Reshaping a minibinder against a Pedobacter sigma factor

The surface this binder covered was a largely helical stretch of an ECF subfamily RNA polymerase sigma-70 factor from Pedobacter, with exposed hydrophobic side chains bordered by charged ones. The binder was a helical protein of 79 residues. Nothing was measured at the bench: all structures and effects on binding came from a model.

Target sequence: MRSPTLLNERELLLLLKQGDDDAFEEIYHLYSHRLYSNLLKLVKSDDLAMDLLQDLYIKLWNNRSSIDVDKSIRSYLFSIAKNLAIDFFRRAARESNLQNHLITVGTELYNHVDDVLFHKETAVVLNKAIMALPPQQQKIFNLCKIEGRSYQEVALILGISPATVGNQLVKALRSVRAVMMNSQDALIIIVSLILTRGIK

Starting binder: MSKEDKELVKWFLEYLIETGKLKSPKLLDKFLVFMAAYQMSGEENAEKLLKLMDDEDAKLFMKYWKEFKKERRKKKKKK

Folding the sequences together gives this model.
């Protein structure tokens, strides 16, 4: 004789899969306390844990038709909770000063562009990104970012205004970042952030 | 971010780069998630989060984190 909870779990999942509100409510009451407690341990905020728990049940309802009724609902719910917590911390890393700190550390490790180019794969990807730029942007990028010249120096060399140098450099930096951020190498991504710092 | 958290991020990132271990965007993702969780929820919960991911990159990241902590302790004792 299985416990009433274990015997009814498959039936609850079948009903939930069909859109039964009472089955959804029953699953909510069975697991909310444990799910909340685990979320709270991970995020250390009552308000945030409650928000993530609400998101969990929205995802459960919206994905109910895809539920495998022969697998543990507990494992499924905790998988959703795990993924929500991971996604929260990913967003937190993007929105915090952590990315700026990463750029600062990378800049200290790579004092100048020559250190960046010691990595053969980085140099290949960077050169490909530069070669994809319009010719004037290639010149501006090399003079400003590789050779370290001021906008005024570059303007004199190229016979254009410093304002034009600045505008073209912003366009070049965005294009180079886009190419380099597609890399499967984390060091190339870090180099991209360093070389293109100061743009959106 | 506290001064202590900033220094830890710096030293661990330096360790990963200098030892040639930061090889993939997936490992960088683990680094960022772990450090955000560490900052907000502490080391124990950040480690729990990474163990829950249960993929090869998370396991490799946790191996490197443990090696880094051991190396950092050795450097502090030498001086």
């Amino acid at each position: 004789m299985r416990s009433p909870t274990l015997l009814n779990e498959r039936e609850l999942l079948l009903l939930l899969k069909q859109g039964d509100d009472d089955a959804f409510e029953e699953i909510y009451h069975l697991y909310s306390h444990r799910l909340y407690s685990n979320l709270l341990k991970l995020v250390k905020s009552d308000d945030l844990a409650m928000d993530l728990l609400q998101d969990l049940y929205i995802k459960l309802w919206n994905n109910r038709s895809s539920i495998d009724v022969d697998k543990s609902i507990r494992s499924y719910l905790f998988s959703i909770a795990k993924n929500l917590a991971i996604d929260f911390f990913r967003r937190a890393a993007r929105e915090s000063n952590l990315q700026n700190h990463l750029i600062t550390v990378g800049t200290e490790l790579y004092n100048h562009v020559d250190d960046v180019l010691f990595h053969k794969e980085t140099a290949v990807v960077l050169n490909k990104a530069i070669m994809a730029l319009p010719p004037q942007q290639q010149k501006i990028f090399n003079l400003c970012k590789i050779e370290g010249r001021s906008y005024q120096e570059v303007a004199l060399i190229l016979g254009i205004s410093p304002a034009t140098v600045g505008n073209q450099l912003v366009k070049a930096l965005r294009s180079v970042r886009a190419v380099m951020m597609n890399s499967q190498d984390a060091l190339i991504i870090i180099v991209s952030l360093i070389l293109t710092r100061g743009i959106k | 971010m506290s001064k202590e958290d900033k220094e830890l991020v710096k030293w661990f990132l330096e360790y990963l780069i200098e030892t040639g271990k930061l090889k993939s965007p997936k490992l960088l993702d683990k680094f960022l998630v772990f450090m955000a969780a560490y900052q907000m929820s502490g080391e124990e919960n950040a480690e729990k989060l990474l163990k829950l991911m249960d993929d090869e990159d998370a396991k490799l990241f946790m191996k490197y984190w443990k090696e880094f902590k051991k190396e950092r302790r050795k450097k502090k004792k030498k001086k």

The first step was K10R, in the binder's first helix, where the lysine lay against target V105 and formed a salt bridge with E108. With K10R in place, predicted binding was stronger than for the starting design. Arginine kept both contacts, and binder L13 gained one with target L109. With so little changed, the contacts only partly explained the gain. This variant became the current lead.

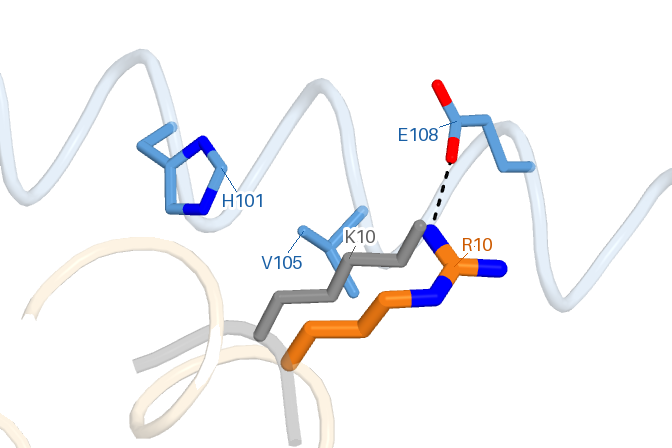
K10R near target H101, V105 and E108, with the old side chain gray, the new one orange and target residues blue. Throughout, dashed lines are the polar contacts of just the one model drawn; only those that persist from model to model count as bonds in the text.

Next came E14K+M40Q+S41A+N45S. On the target, binder E14 had touched L109, M40 had rested on F88 and F89, S41 had grazed L42 through K44 and F89, and N45 had hydrogen bonded to the K41 backbone. This binder was predicted to grip the target better than the current lead. K14 still touched L109, and its positive charge may have suited nearby target E108. Q40 kept F89 and added a hydrogen bond to the V43 backbone, while A41 settled against V43 and K44. Binder S45 kept the backbone bond and also touched target L42. No replacement could be credited alone, and all four were carried forward.

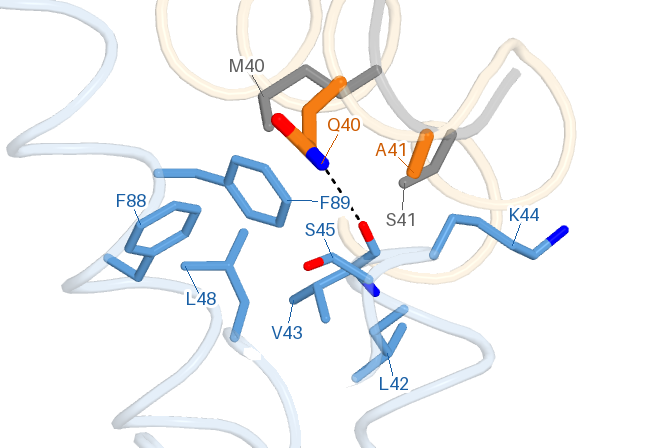
M40Q and S41A beside target L42, V43, K44, F88 and F89.

A37V altered an alanine in the second helix that sat against target F89. Predicted affinity fell sharply relative to the current lead. The model could not place the binder confidently, suggesting that the aromatic ring left too little room for a branched side chain.

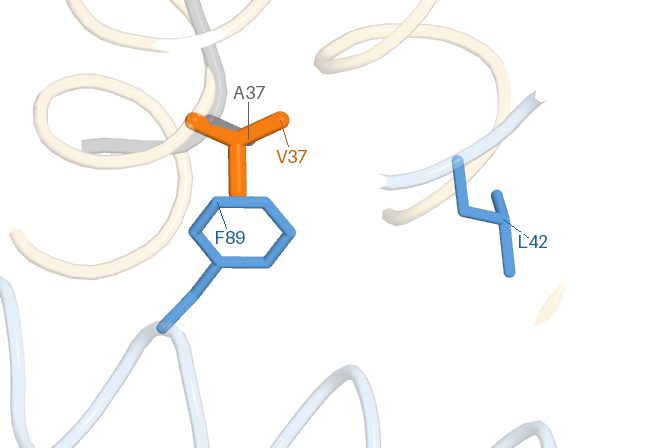
A37V laid onto the earlier pose, near target L42 and F89.

In R10M+L32F+A41M, the outgoing arginine had contacted target V105 and E108, the leucine L98 and L102, and the alanine V43 and K44. The variant performed far worse than the current lead in the prediction, with no reliable pose. Losing the salt bridge or crowding either hydrophobic contact could have been responsible.

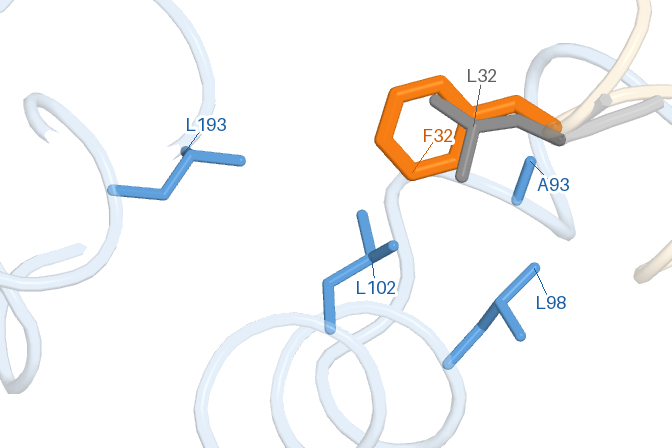
L32F laid onto the earlier pose, among target A93, L98, L102 and L193.

The following step was V9Q+S24F+A37M. Binder V9 had touched target H101, loop residue S24 had brushed Q184 and A186, and A37 had faced F89. With these replacements, modelled binding was much weaker than for the current lead. No dependable arrangement emerged. Extra bulk at 37 was a plausible cause, though it was not isolated here.

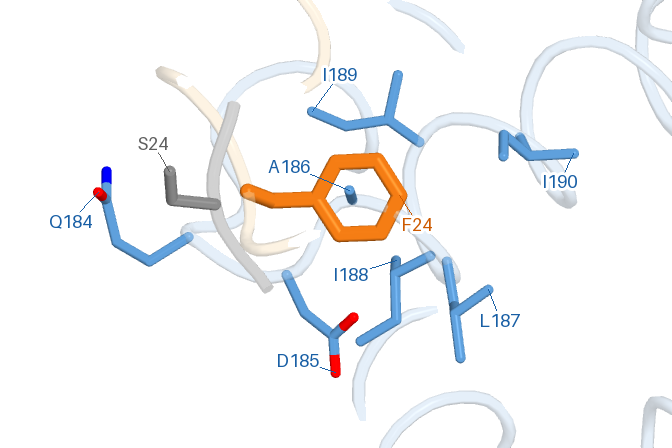
S24F laid onto the earlier pose, beside target Q184 through I190.

V9G+K14V+A37K+A41Y changed binder residues that had touched target H101, L109, F89 and the V43/K44 pair, respectively. This binder was predicted to grip far worse than the current lead. It took a different pose, in which K37 formed salt bridges with target D51 and D55, Y41 hydrogen bonded to D55, and both touched I58. Positions 9 and 14 lost steady contact. The new polar bonds apparently could not make up for leaving the original arrangement.

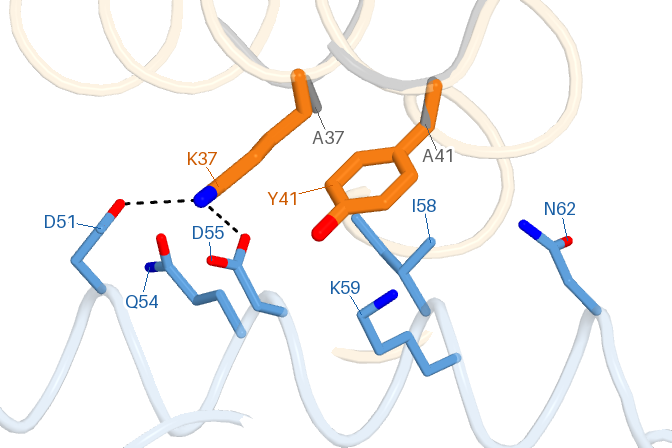
A41Y and A37K near target D51, D55 and I58, with the old binder laid onto the new pose.

Then came R10K+P25D+V33A+M53V. Binder R10 had engaged target V105 and E108, P25 had met Q184 and I189, V33 had leaned on R90, and M53 on I86. Computed affinity dropped steeply against the current lead, and the binder's placement was uncertain. The step undid the earlier arginine replacement, trimmed two hydrophobic side chains and put a charge near I189, any of which might have contributed.

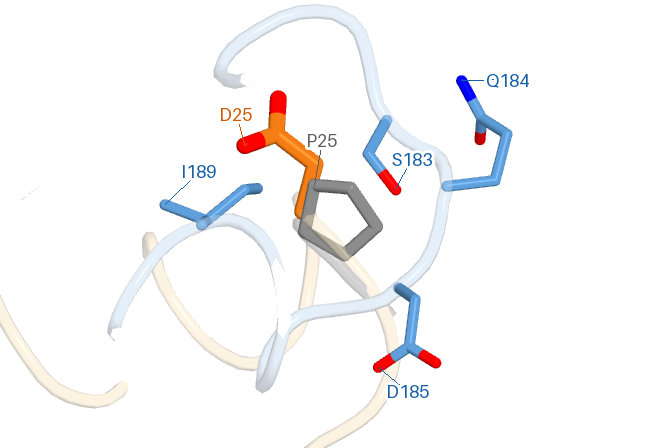
P25D laid onto the earlier pose, near target S183, Q184, D185 and I189.

R10Q+S24F+A36V replaced the binder's arginine at target V105 and E108, the serine skimming Q184 and A186, and an alanine lying on F89 and A93. The variant was predicted to perform far below the current lead. Q10 kept V105 but lost the salt bridge, F24 reached I189, and V36 touched A92 and A93 but no longer F89. The first helix also lost contacts with target H101 and L102. Larger hydrophobic side chains had found partners, but seemingly at the expense of the existing fit.

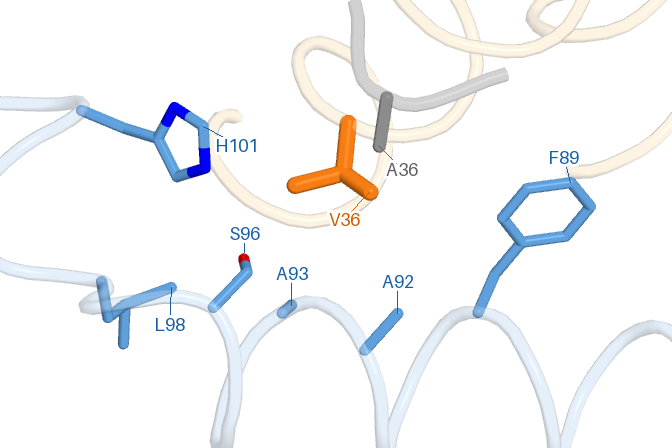
A36V among target F89, A92, A93 and L98.

In K6Q+L32D+A37G, binder K6 had rested on target H101 and made a backbone hydrogen bond with it, L32 had spanned L98 and L102, and A37 had met F89. With the three in place, predicted binding was far weaker than for the current lead. Q6 still touched H101 without the bond, D32 reached only L98, and G37 hardly met F89. Binder D29 also lost its salt bridge to target R90. A carboxylate against leucines was probably costly, since they cannot replace the water it sheds.

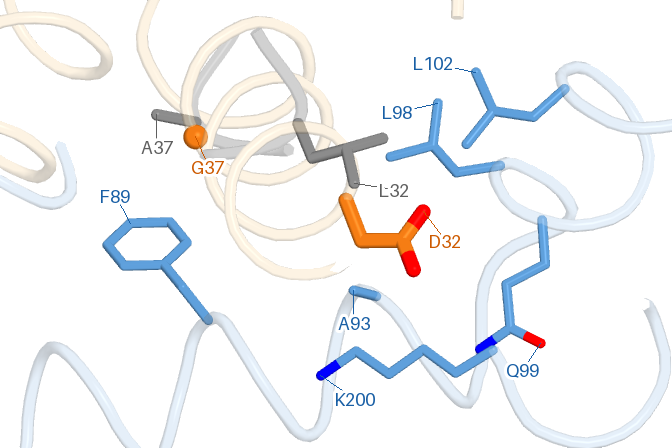
L32D and A37G near target F89, A93, L98 and L102.

A37K was then tried alone, at the alanine facing target F89. The binder's predicted grip was far poorer than the current lead's, and no convincing pose was found. A long, charged side chain presumably did not fit against the ring.

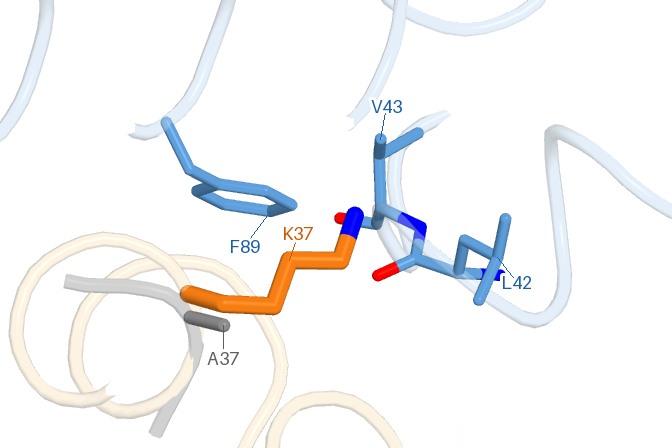
A37K laid onto the earlier pose, near target L42, V43 and F89.

The next step combined V9I+F31W+Q40E+L52F. Binder V9 had touched target H101, F31 had touched L102, Q40 had engaged F89 and the V43 backbone, and L52 had lain on L42 and K82. Expected affinity decreased greatly from that of the current lead, with no trustworthy pose. Three side chains grew, and glutamate, unlike glutamine, normally cannot donate a hydrogen bond to a backbone carbonyl. Either crowding or that loss might have mattered.

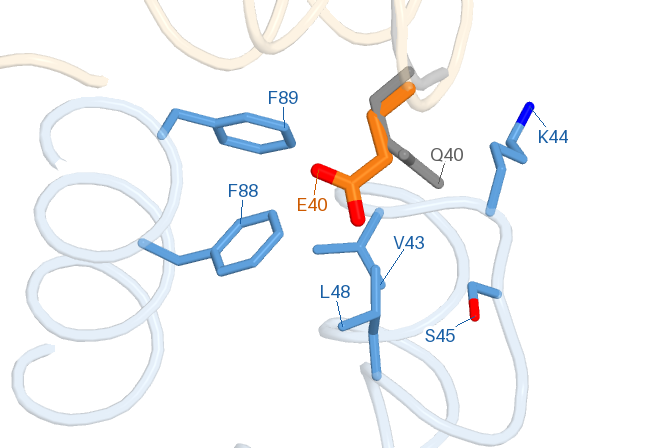
Q40E laid onto the earlier pose, beside target V43, L48, F88 and F89.

A37G on its own removed the binder's methyl group from beside target F89. This variant performed worse than the current lead in the model, though less drastically than valine or lysine had. Glycine scarcely reached F89, and in the third helix binder K48 lost target L42 while binder L49 lost target A85. Alanine seemed to fill a very small space, and it also favors a helix more than glycine does.

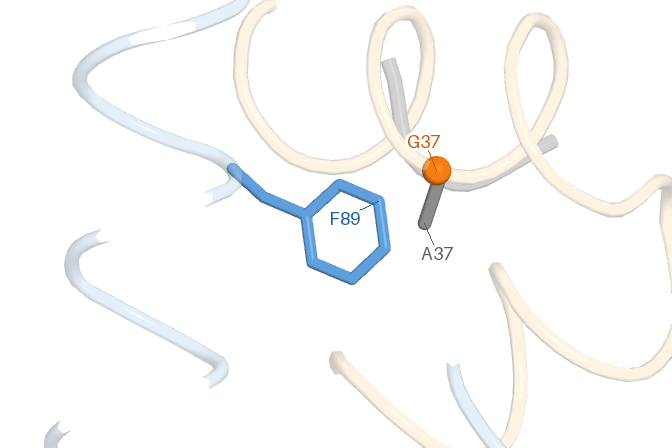
A37G next to target F89.

In K6H+L22Y+K23Y+D29W, binder K6 had contacted target H101, loop residues L22 and K23 had lain at or near A186, and D29 had formed a salt bridge with R90. Modelled binding was much weaker than for the current lead, and the pose was unresolved. Several bulky rings arrived as a charge pair disappeared, so the causes could not be separated.

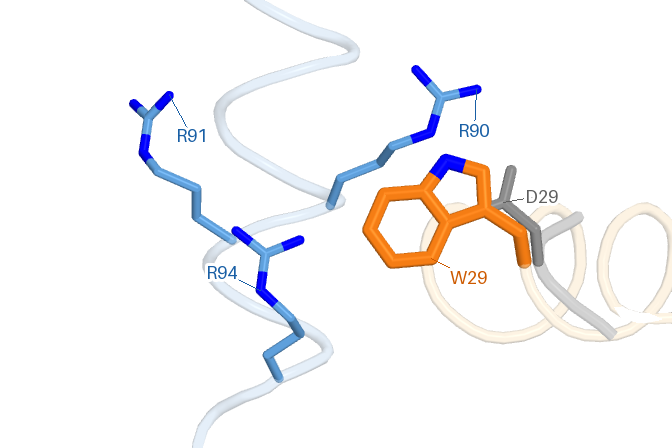
D29W laid onto the earlier pose, near target R90, R91 and R94.

K14I+D29S+S45R changed the binder's lysine on target L109, its aspartate paired with R90, and its serine at L42 and the K41 backbone. This binder was predicted to hold the target far less well than the current lead, and it could not be positioned with confidence. Besides giving up the salt bridge, it brought an arginine toward target K41 and K44, where repulsion was possible.

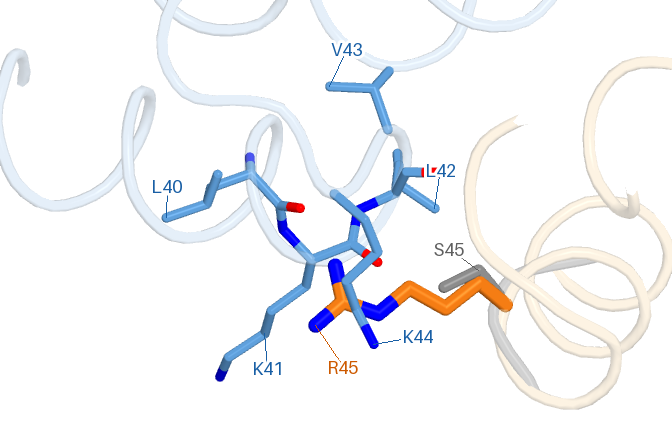
Binder S45R laid onto the earlier pose, beside target L40 through K44.

A36L+A37G+L52V altered the two binder alanines on target F89, the first of which also touched A93, and the leucine on L42 and K82. Predicted affinity fell far below the current lead's, without a credible pose. Glycine at 37 had already been unfavorable alone, and a bulkier 36 or a shorter 52 probably added to the cost.

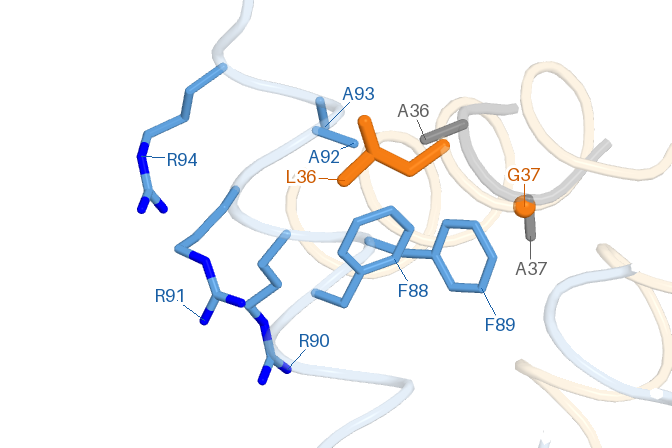
A36L and A37G laid onto the earlier pose, along target F88 through R94.

In M35L+L49I+R73E, binder M35 had touched target L98, L49 had lain among L42, A85, I86 and F89, and R73, in the fourth helix, had made no lasting contact. The variant was predicted to perform better than the current lead. L35 kept L98, I49 kept all but I86, and E73 stayed off the target. The pose shifted: binder I17 gained target A186 and I190 but left L109, P25 reached R177, K6 left H101, and R10 lost its salt bridge. Subtle repacking may have improved the seating, but the contacts did not single out a cause. All three replacements were kept.

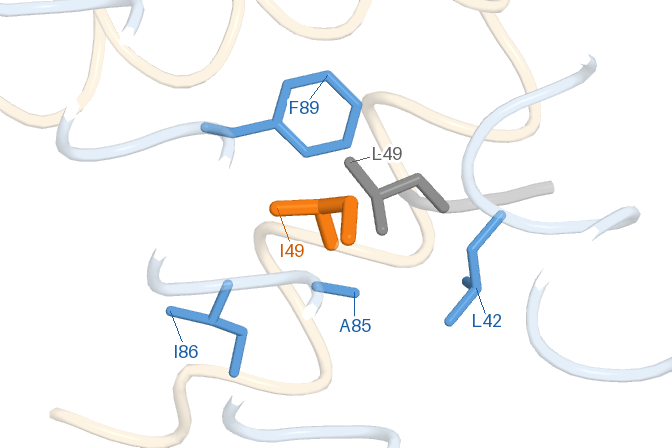
L49I among target L42, A85, I86 and F89.

That variant was the best overall, with a confidently modelled interface and predicted binding far stronger than at the start. It carried K10R+E14K+M35L+M40Q+S41A+N45S+L49I+R73E.

Final binder: MSKEDKELVRWFLKYLIETGKLKSPKLLDKFLVFLAAYQQAGEESAEKILKLMDDEDAKLFMKYWKEFKKEREKKKKKK

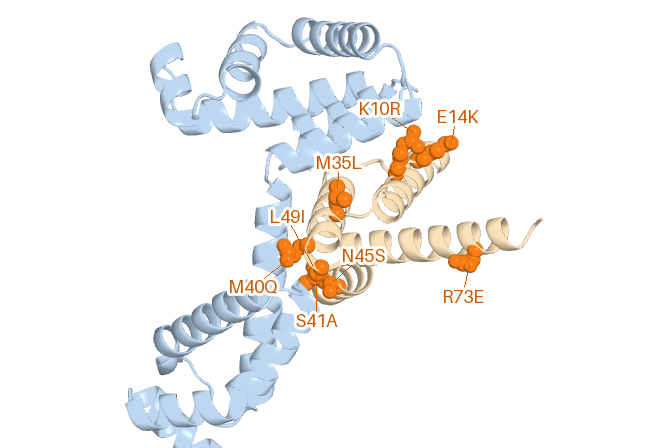
The final complex, with the target pale blue, the binder pale orange and side chains that differ from the start as orange spheres.

Against this target, the predictions favor a close hydrophobic fit edged with polar bonds. The clearest preference is alanine at binder 37, against target F89, where valine, lysine and glycine each did worse alone. Arginine is favored over lysine at binder 10, where it finally lay on target V105 and L109 and hydrogen bonded to the E108 backbone.

The remaining preferences rest on combined replacements and the final model. Hydrophobic binder residues L13, F31, L32 and L35 cover the patch around target L98 and L102, while I17, P25 and L28 cover the one around I190 and L193. Binder I49, L52 and M53 lie across target L42, A85, I86 and F89. Small side chains appear to suit binder 36 and 41, glutamine at 40 and serine at 45 bond to the backbone of target K41 through V43, and aspartate at 29 pairs with a target arginine, finally R197. The predictions argue against adding bulk beside target F89, placing charge on the leucine patch, or removing the partners of those polar bonds.